Substitutions in a minibinder against an Erysipelotrichaceae heme-binding protein

Target, a heme-binding protein from an Erysipelotrichaceae bacterium: MMNFNEFLHVQALEMGLEAVRLVKERQWRRIGVRIILHDVLVFQYLMDGKNEDNYLQGKINVVKTTGLSSDEVYNRRAEFEHLLDKAEYCVSGGAVPIIVKGEVYGVIAISGMTQEKDHELAMEVLKNAYERVSA

Starting binder, 74 residues: GDDFFPDLEQLREQVDRLDDPADRRELEEIIRLFERASRGGASAEERNALFRRLLRFELRIERKEARAAEEEDD

A model of the two together, with the target as the first chain:
Amino acid sequence: MMNFNEFLHVQALEMGLEAVRLVKERQWRRIGVRIILHDVLVFQYLMDGKNEDNYLQGKINVVKTTGLSSDEVYNRRAEFEHLLDKAEYCVSGGAVPIIVKGEVYGVIAISGMTQEKDHELAMEVLKNAYERVSA
Amino acid sequence: GDDFFPDLEQLREQVDRLDDPADRRELEEIIRLFERASRGGASAEERNALFRRLLRFELRIERKEARAAEEEDD
């Protein structure tokens, strides 16, 4: 488990910019990225053409309610049936908790690709951020 | 490009694997609605409602298959 001792706003900026850079380098479909620390939006970027849905906040809401990635909640959707009909939730991979001192401190959410790629990119940039401070 | 959500080709392949004609028809209808939405005119709310309908369908199929597997093991 990637457990940070602290998590700064500049790390959110670095993660968000890295997600966009990787999508461009890999010629993947355009994304939106949103990063929330507690209840504060500290980073958002919508690549050109990404403005036709609001999945970002819906995925974040899943993580904040459950403490789990939206990918895990999707895979365990029978256990989370009470979320499936509520418009404020998007039970689809792409949002991952940022854990500080064993507690959910924030969320990174990515939307615009398949839910598998959204999830894996969010995990990748979070892992890279963790490795930068834990080496 | 096929890196968008939901993956309609995977859903079309799923249609062929469903045994119940009513289930096949429901998934085909969901696919048609997503195709229409992707061509424009659907609001974010309409697309989110389609996604929730798909999740409900997938959960129902998953439970149906789990029950069938339990009956074979018993």
């Amino acid at each position: 488990m990637m457990n940070f001792n602290e998590f700064l706003h500049v790390q959110a900026l670095e993660m968000g910019l890295e997600a966009v850079r990787l999508v461009k380098e890999r010629q993947w479909r355009r994304i939106g990225v949103r990063i929330i620390l507690h209840d504060v939006l500290v980073f958002q970027y919508l690549m050109d053409g990404k403005n036709e849905d609001n999945y970002l906040q819906g995925k974040i809401n899943v993580v904040k309610t459950t403490g789990l990635s939206s990918d895990e909640v999707y895979n365990r959707r029978a256990e989370f049936e009470h979320l499936l009909d509520k418009a404020e939730y998007c039970v689809s991979g792409g949002a991952v908790p940022i854990i500080v001192k064993g507690e959910v401190y924030g969320v990174i959410a990515i939307s615009g690709m398949t839910q598998e790629k959204d999830h894996e990119l969010a995990m990748e940039v979070l892992k890279n951020a963790y490795e930068r401070v834990s080496a | 490009g096929d890196d968008f959500f939901p993956d309609l080709e995977q859903l079309r392949e799923q249609v062929d694997r469903l045994d119940d004609p009513a289930d096949r028809r429901e998934l085909e209808e969901i696919i048609r609605l997503f195709e229409r939405a992707s061509r424009g005119g659907a609001s974010a709310e309409e697309r989110n409602a389609l996604f929730r309908r798909l999740l409900r369908f997938e959960l129902r199929i998953e439970r149906k298959e789990a029950r069938a597997a339990e009956e074979e093991d018993d």

The binder meets the target in two places. Its third helix runs across a patch that includes the target's Tyr55, Tyr74 and Cys90 and the acidic Glu81 and Asp85. Its N-terminal loop lies by the target's Arg29, Gln115 and Lys117. All structures here are models, and every effect on binding is predicted from them rather than measured. Each design is compared with the reference, the best sequence up to that point, and substitutions are always in the binder.

1. Phenylalanine goes in place of Leu59, a third-helix residue resting on target Ala78 and Glu81. The design ranks far lower than the start. No reliable complex emerges, so there are no contacts to inspect, but the ring may be too bulky for this spot.

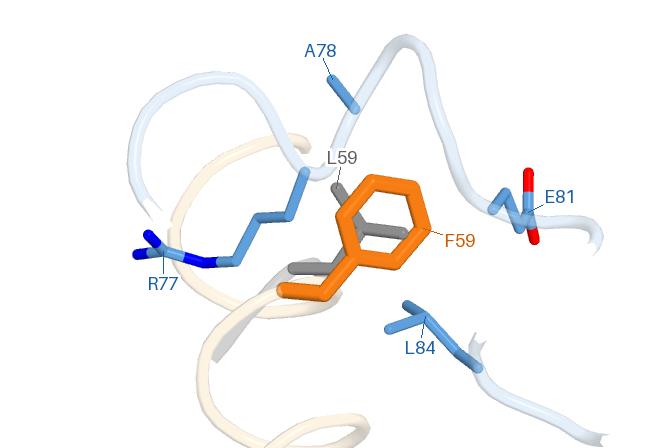
Phenylalanine (orange) in place of Leu59 (gray), with target Arg77, Ala78, Glu81 and Leu84 (blue). In every panel, a dashed line is a polar contact in that particular model; the discussion ignores those that don't recur across predictions.

2. Next is leucine in place of Phe4, which leans on target Arg29 from the N-terminal loop. This ranks higher and becomes the reference. The binder shifts, settling Leu4 against target Tyr55 and Cys90, while neighboring Asp3 gains a salt bridge to target Lys59 and a hydrogen bond to Ser111. A few third-helix contacts are lost. The smaller hydrophobic side chain probably lets the loop seat itself better.

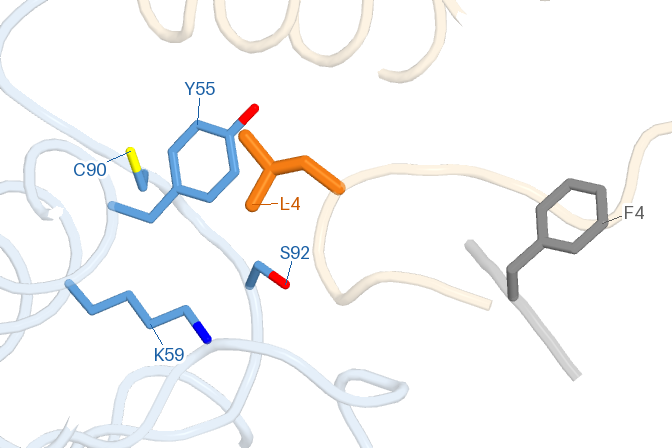
Leucine in place of Phe4, old binder overlaid on the new pose, with target Tyr55, Lys59, Cys90 and Ser92.

3. This design has lysine in place of Arg63, the third helix's salt-bridge partner for target Glu81. The ranking holds about level, and arginine stays. Lysine forms the same bridge, so either positive side chain seems to serve.

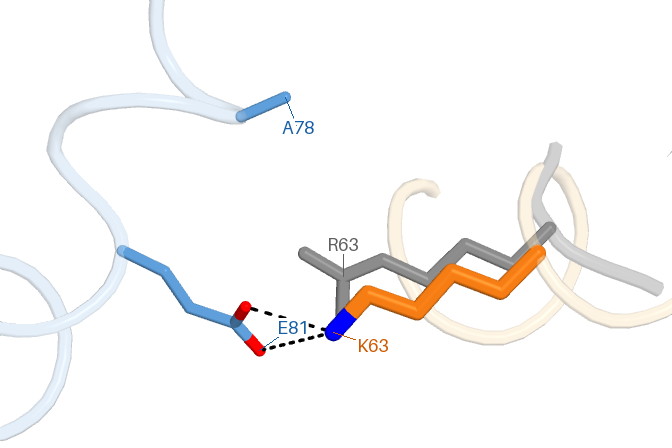
Lysine in place of Arg63, with target Ala78 and Glu81.

4. Ala44, early in the third helix, sits against target Tyr55. With asparagine in place of it, the design ranks lower. Asn44 lies on target Glu52 and Asn54 instead, the binder moves, and its Asp3 loses the bridge to target Lys59. A larger side chain here apparently disturbs even the distant loop.

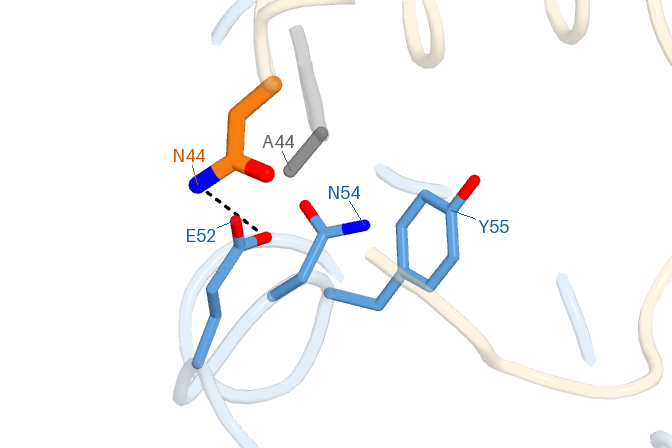
Asparagine in place of Ala44, with target Glu52, Asn54 and Tyr55.

5. Serine goes in place of Asp3. Besides pairing with target Lys59, this loop aspartate hydrogen-bonds to Ser111, uses its backbone to bond with Ser92 and Met113, and lies against Gln115 and the like-charged Asp118. The result ranks lower. Ser3 keeps the backbone bonds and hydrogen-bonds to target Lys59 and Asp118, but the salt bridge and Ser111 bond disappear. The charge seems worth having despite the acidic neighbor.

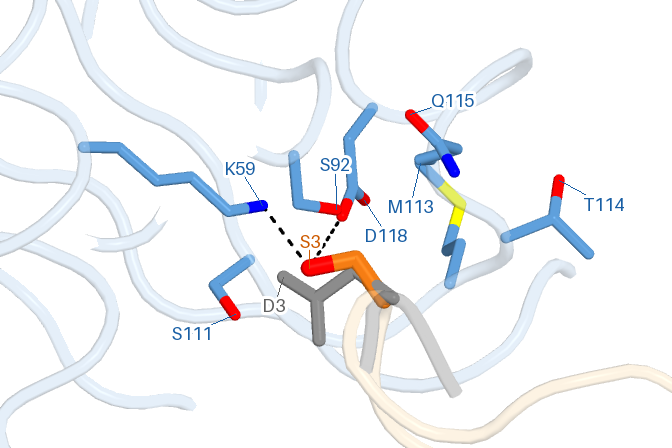
Serine in place of Asp3, with target Lys59, Ser92, Ser111, Met113 and Asp118.

6. Glu45 in the third helix only grazes target Asn54. Asparagine in place of it leaves the ranking essentially unchanged and is not kept. The new contact is just as faint, suggesting a peripheral position.

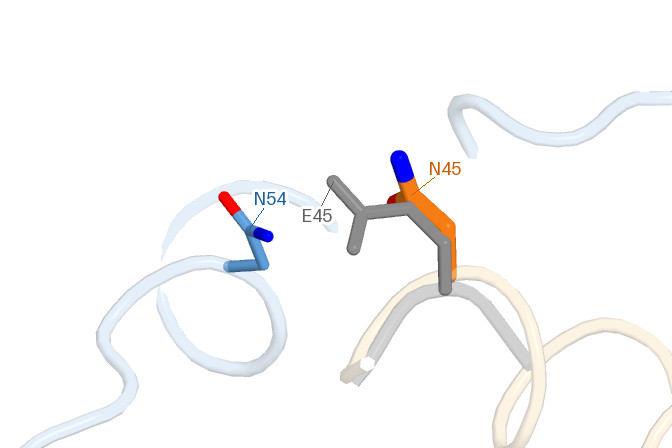
Asparagine in place of Glu45, with target Asn54.

7. Here tyrosine goes in place of Leu59, which in the current reference touches target Arg77, Ala78 and Glu81. It ranks much lower, and the model cannot dock the binder with confidence. Ring size is a plausible cause, as in design 1.

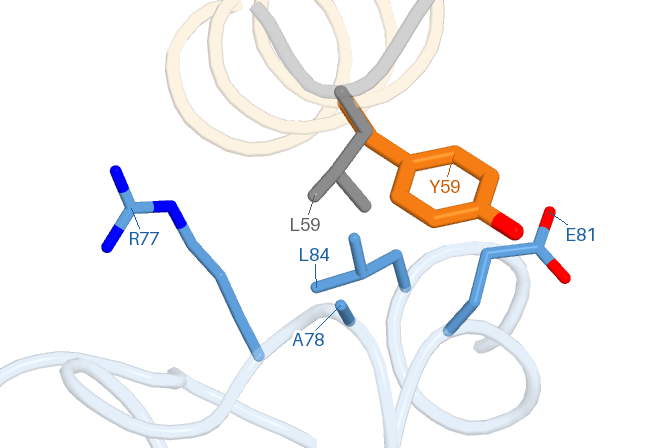
Tyrosine in place of Leu59, with target Arg77, Ala78, Glu81 and Leu84.

8. Phenylalanine in place of Leu59 is now tried with Leu4 present, against those same three target residues. Again the design ranks far lower and has no dependable pose. With or without tyrosine's hydroxyl, a rigid ring appears to fit this helical surface poorly.

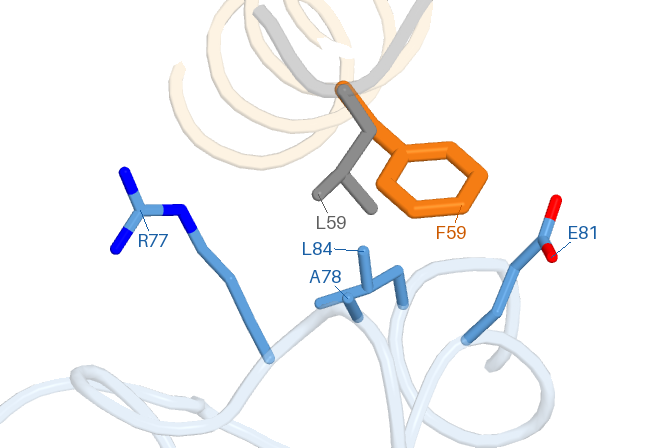
Phenylalanine in place of Leu59, with target Arg77, Ala78, Glu81 and Leu84.

9. This design puts leucine in place of Asp3, the partner of target Lys59 and Ser111. It ranks far below the reference, with no convincing placement. Leucine's side chain offers neither charge nor hydrogen bonds, which likely leaves the polar groups around it unsatisfied.

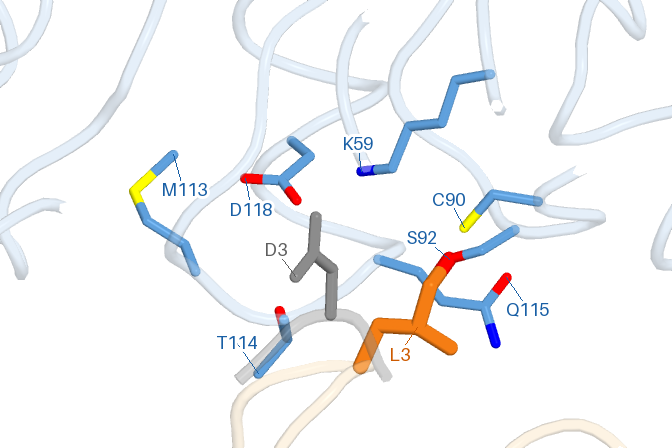
Leucine in place of Asp3, with target Lys59, Ser92, Met113, Gln115 and Asp118.

10. Asparagine in place of Asp3 keeps the shape of the group facing target Lys59 and Ser111 but removes its charge. The design ranks lower. Asn3 merely brushes target Met113, and the polar network is gone. Taken with serine and leucine, this points to the carboxylate as the loop's anchor.

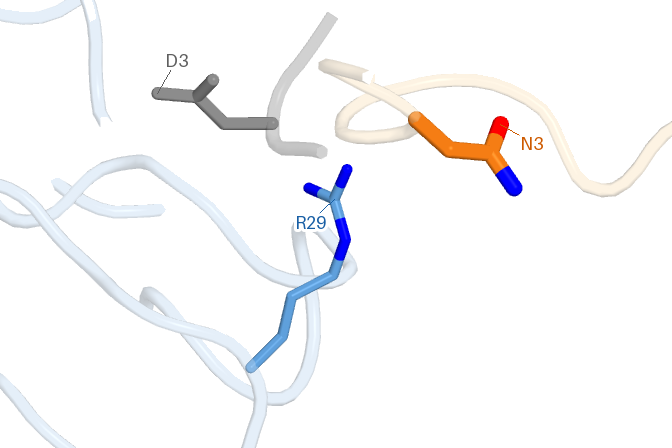
Asparagine in place of Asp3, old binder overlaid on the new pose, with target Arg29.

11. At the N-terminus, arginine goes in place of Gly1, whose backbone hydrogen-bonds to target Arg29. The design ranks higher, and Arg1 joins Leu4 in the reference. Arg1 only skims target Arg29, Gly112, Met113 and Thr114, and the binder's Asp2 loses a salt bridge to Arg29. These contacts do not explain the gain.

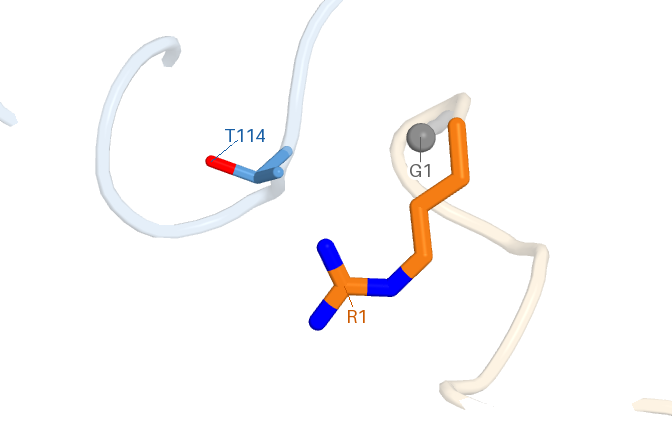
Arginine in place of Gly1, with target Thr114.

12. Leu4 now rests on target Tyr55 and Ser92. Glutamine in place of it ranks far lower. The binder shifts and Gln4 lies on target Arg29, as the original phenylalanine does. Binder Asp3 gives up target Lys59, Ser92 and Ser111 for Thr114 and Lys117. Leucine's compact hydrophobic side chain probably holds Asp3 in position.

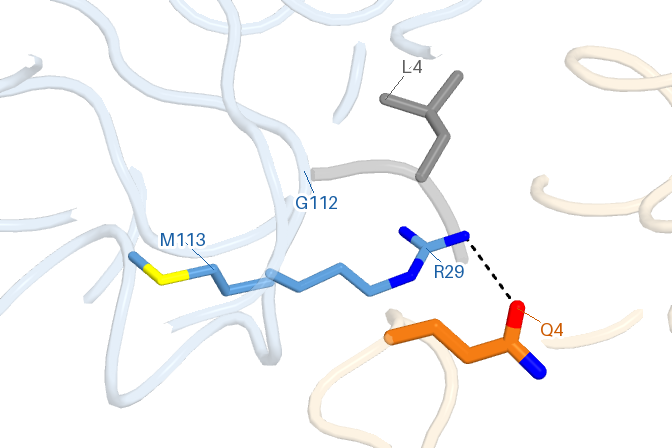
Glutamine in place of Leu4, old binder overlaid on the new pose, with target Arg29, Gly112 and Met113.

13. Threonine goes in place of Ala44, against target Tyr55. This one ranks much lower. Thr44 keeps that contact and adds a hydrogen bond to target Glu52, but binder Asn48 and Arg56 lose their bonds to the backbone of target Ala87 and Leu84. As with asparagine, extra bulk may unseat the helix, and threonine is also a poorer helix former than alanine.

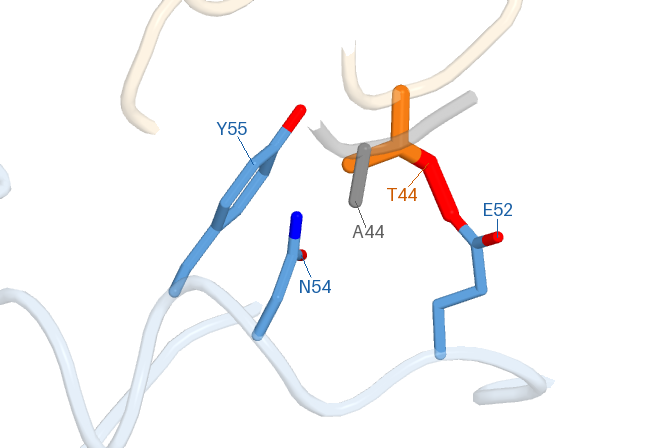
Threonine in place of Ala44, with target Glu52, Asn54 and Tyr55.

14. Arg56 in the third helix forms a salt bridge with target Asp85, lies against Leu84 and hydrogen-bonds to its backbone. With serine in place of it, the design ranks lower. Ser56 scarcely reaches target Leu84, so the lost length and charge are the likely cost.

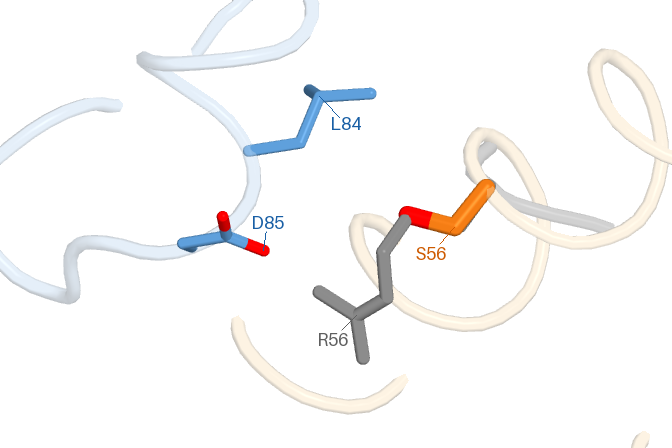
Serine in place of Arg56, with target Leu84 and Asp85.

15. Glutamine goes in place of Leu55, which nestles among target Tyr74, Arg77 and Leu84 from the third helix. It ranks below the reference. Gln55 touches the same three residues, so the trouble is presumably a polar amide in largely hydrophobic surroundings.

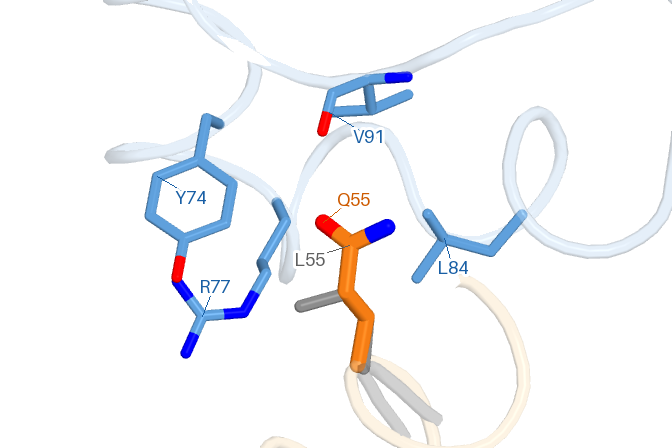
Glutamine in place of Leu55, with target Tyr74, Arg77, Leu84 and Val91.

16. Phenylalanine in place of Leu55 presents a ring to target Tyr74, Arg77 and Leu84. The design ranks far lower, and its docking is too uncertain to read. Hydrophobicity alone seems insufficient here, with size and shape mattering too.

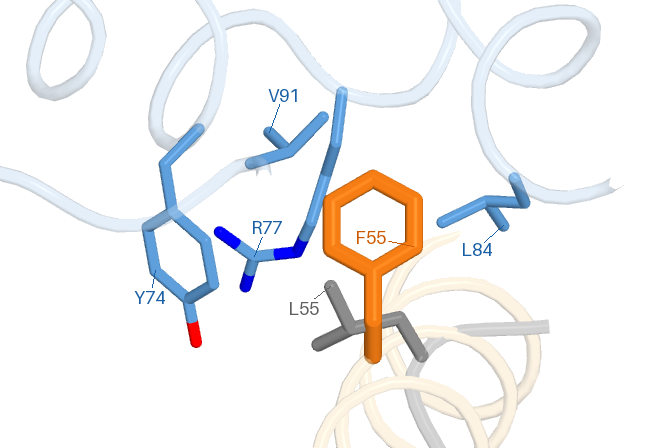
Phenylalanine in place of Leu55, with target Tyr74, Arg77, Leu84 and Val91.

17. Histidine goes in place of Asn48, a third-helix residue that touches target Cys90 and hydrogen-bonds to the backbone of Ala87 and Tyr89. Ranking higher, this design becomes the reference. His48 keeps the Tyr89 bond and Cys90 contact and trades the Ala87 bond for packing, while binder Ala44 gains a backbone hydrogen bond to target Tyr55. The imidazole may suit this loop because it offers both a flat surface and a hydrogen-bond donor.

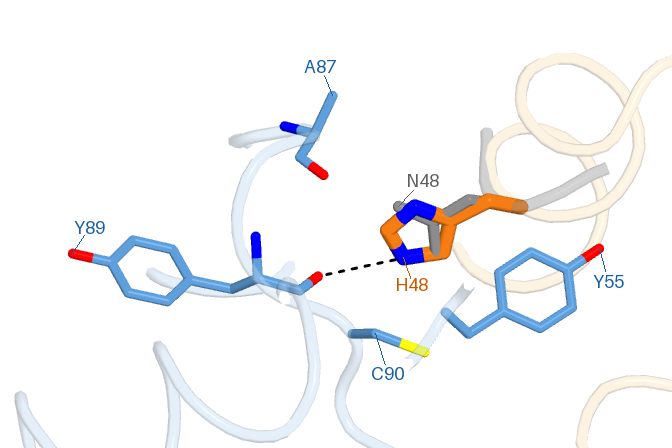
Histidine in place of Asn48, with target Tyr55, Ala87, Tyr89 and Cys90.

18. Glu62, late in the third helix, now makes only glancing contact with target Arg77. Lysine in place of it ranks about the same, so glutamate stays. Lys62 brings a like charge near that arginine, but binder Glu58 picks up a salt bridge to it, perhaps compensating.

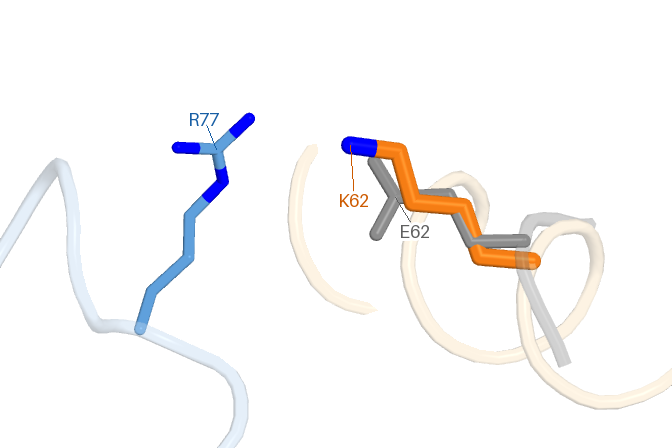
Lysine in place of Glu62, with target Arg77.

19. Proline goes in place of Arg56, the partner of target Leu84 and Asp85. The design ranks lower. Pro56 still rests on Leu84 but makes neither the salt bridge nor the hydrogen bond, and binder Leu55 and Leu59 lose touch with target Arg77. Proline may distort the helix, though serine's result suggests that losing arginine is costly in itself.

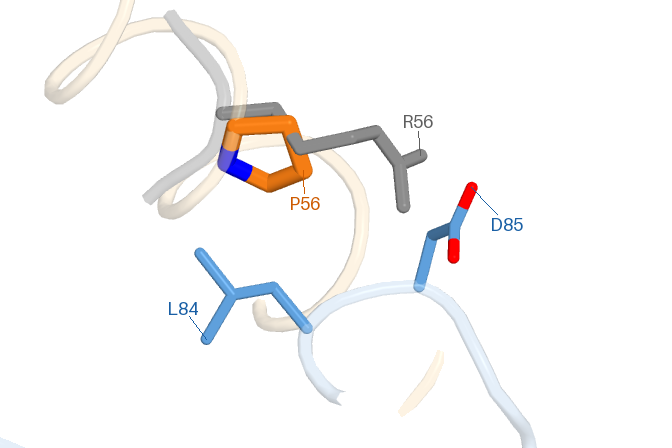
Proline in place of Arg56, with target Leu84 and Asp85.

The best overall is design 17, with arginine in place of Gly1, leucine in place of Phe4 and histidine in place of Asn48. It ranks far higher than the start, and its interface is modelled with confidence.

Final binder: RDDLFPDLEQLREQVDRLDDPADRRELEEIIRLFERASRGGASAEERHALFRRLLRFELRIERKEARAAEEEDD

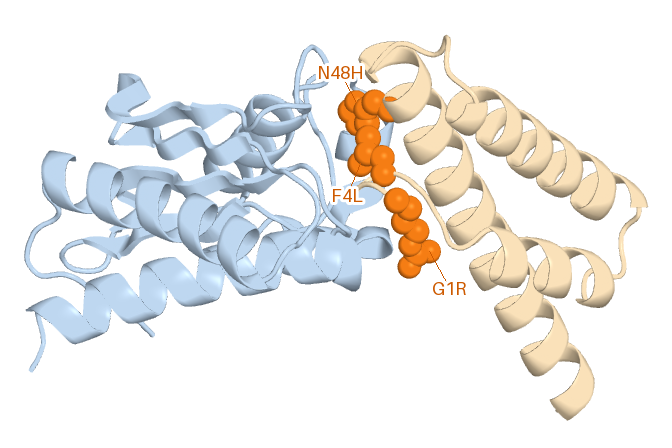
The final complex, target pale blue and binder pale orange, with side chains that differ from the start as orange spheres.

For this target, the predictions favor an anchored N-terminal loop and a closely fitted helix. The loop wants aspartate at binder position 3, facing target Lys59 and Ser111, and leucine at 4, against target Tyr55 and Cys90. Arginine is preferred to glycine at 1, for unclear reasons.

Along the binder's helix, they favor a small alanine at 44, histidine at 48 against the target's Ala87 to Cys90 stretch, and leucines at 55 and 59. The target's acidic edge suits arginine at 56 for Asp85, and arginine or lysine at 63 for Glu81. Binder Arg47, Phe51 and Arg52 also contact the target but are untested, while 45 and 62 tolerate the changes tried. The things to avoid are a neutral residue at 3, phenylalanine or glutamine at 4 and 55, rings at 59, added bulk at 44, and short, uncharged side chains at 56.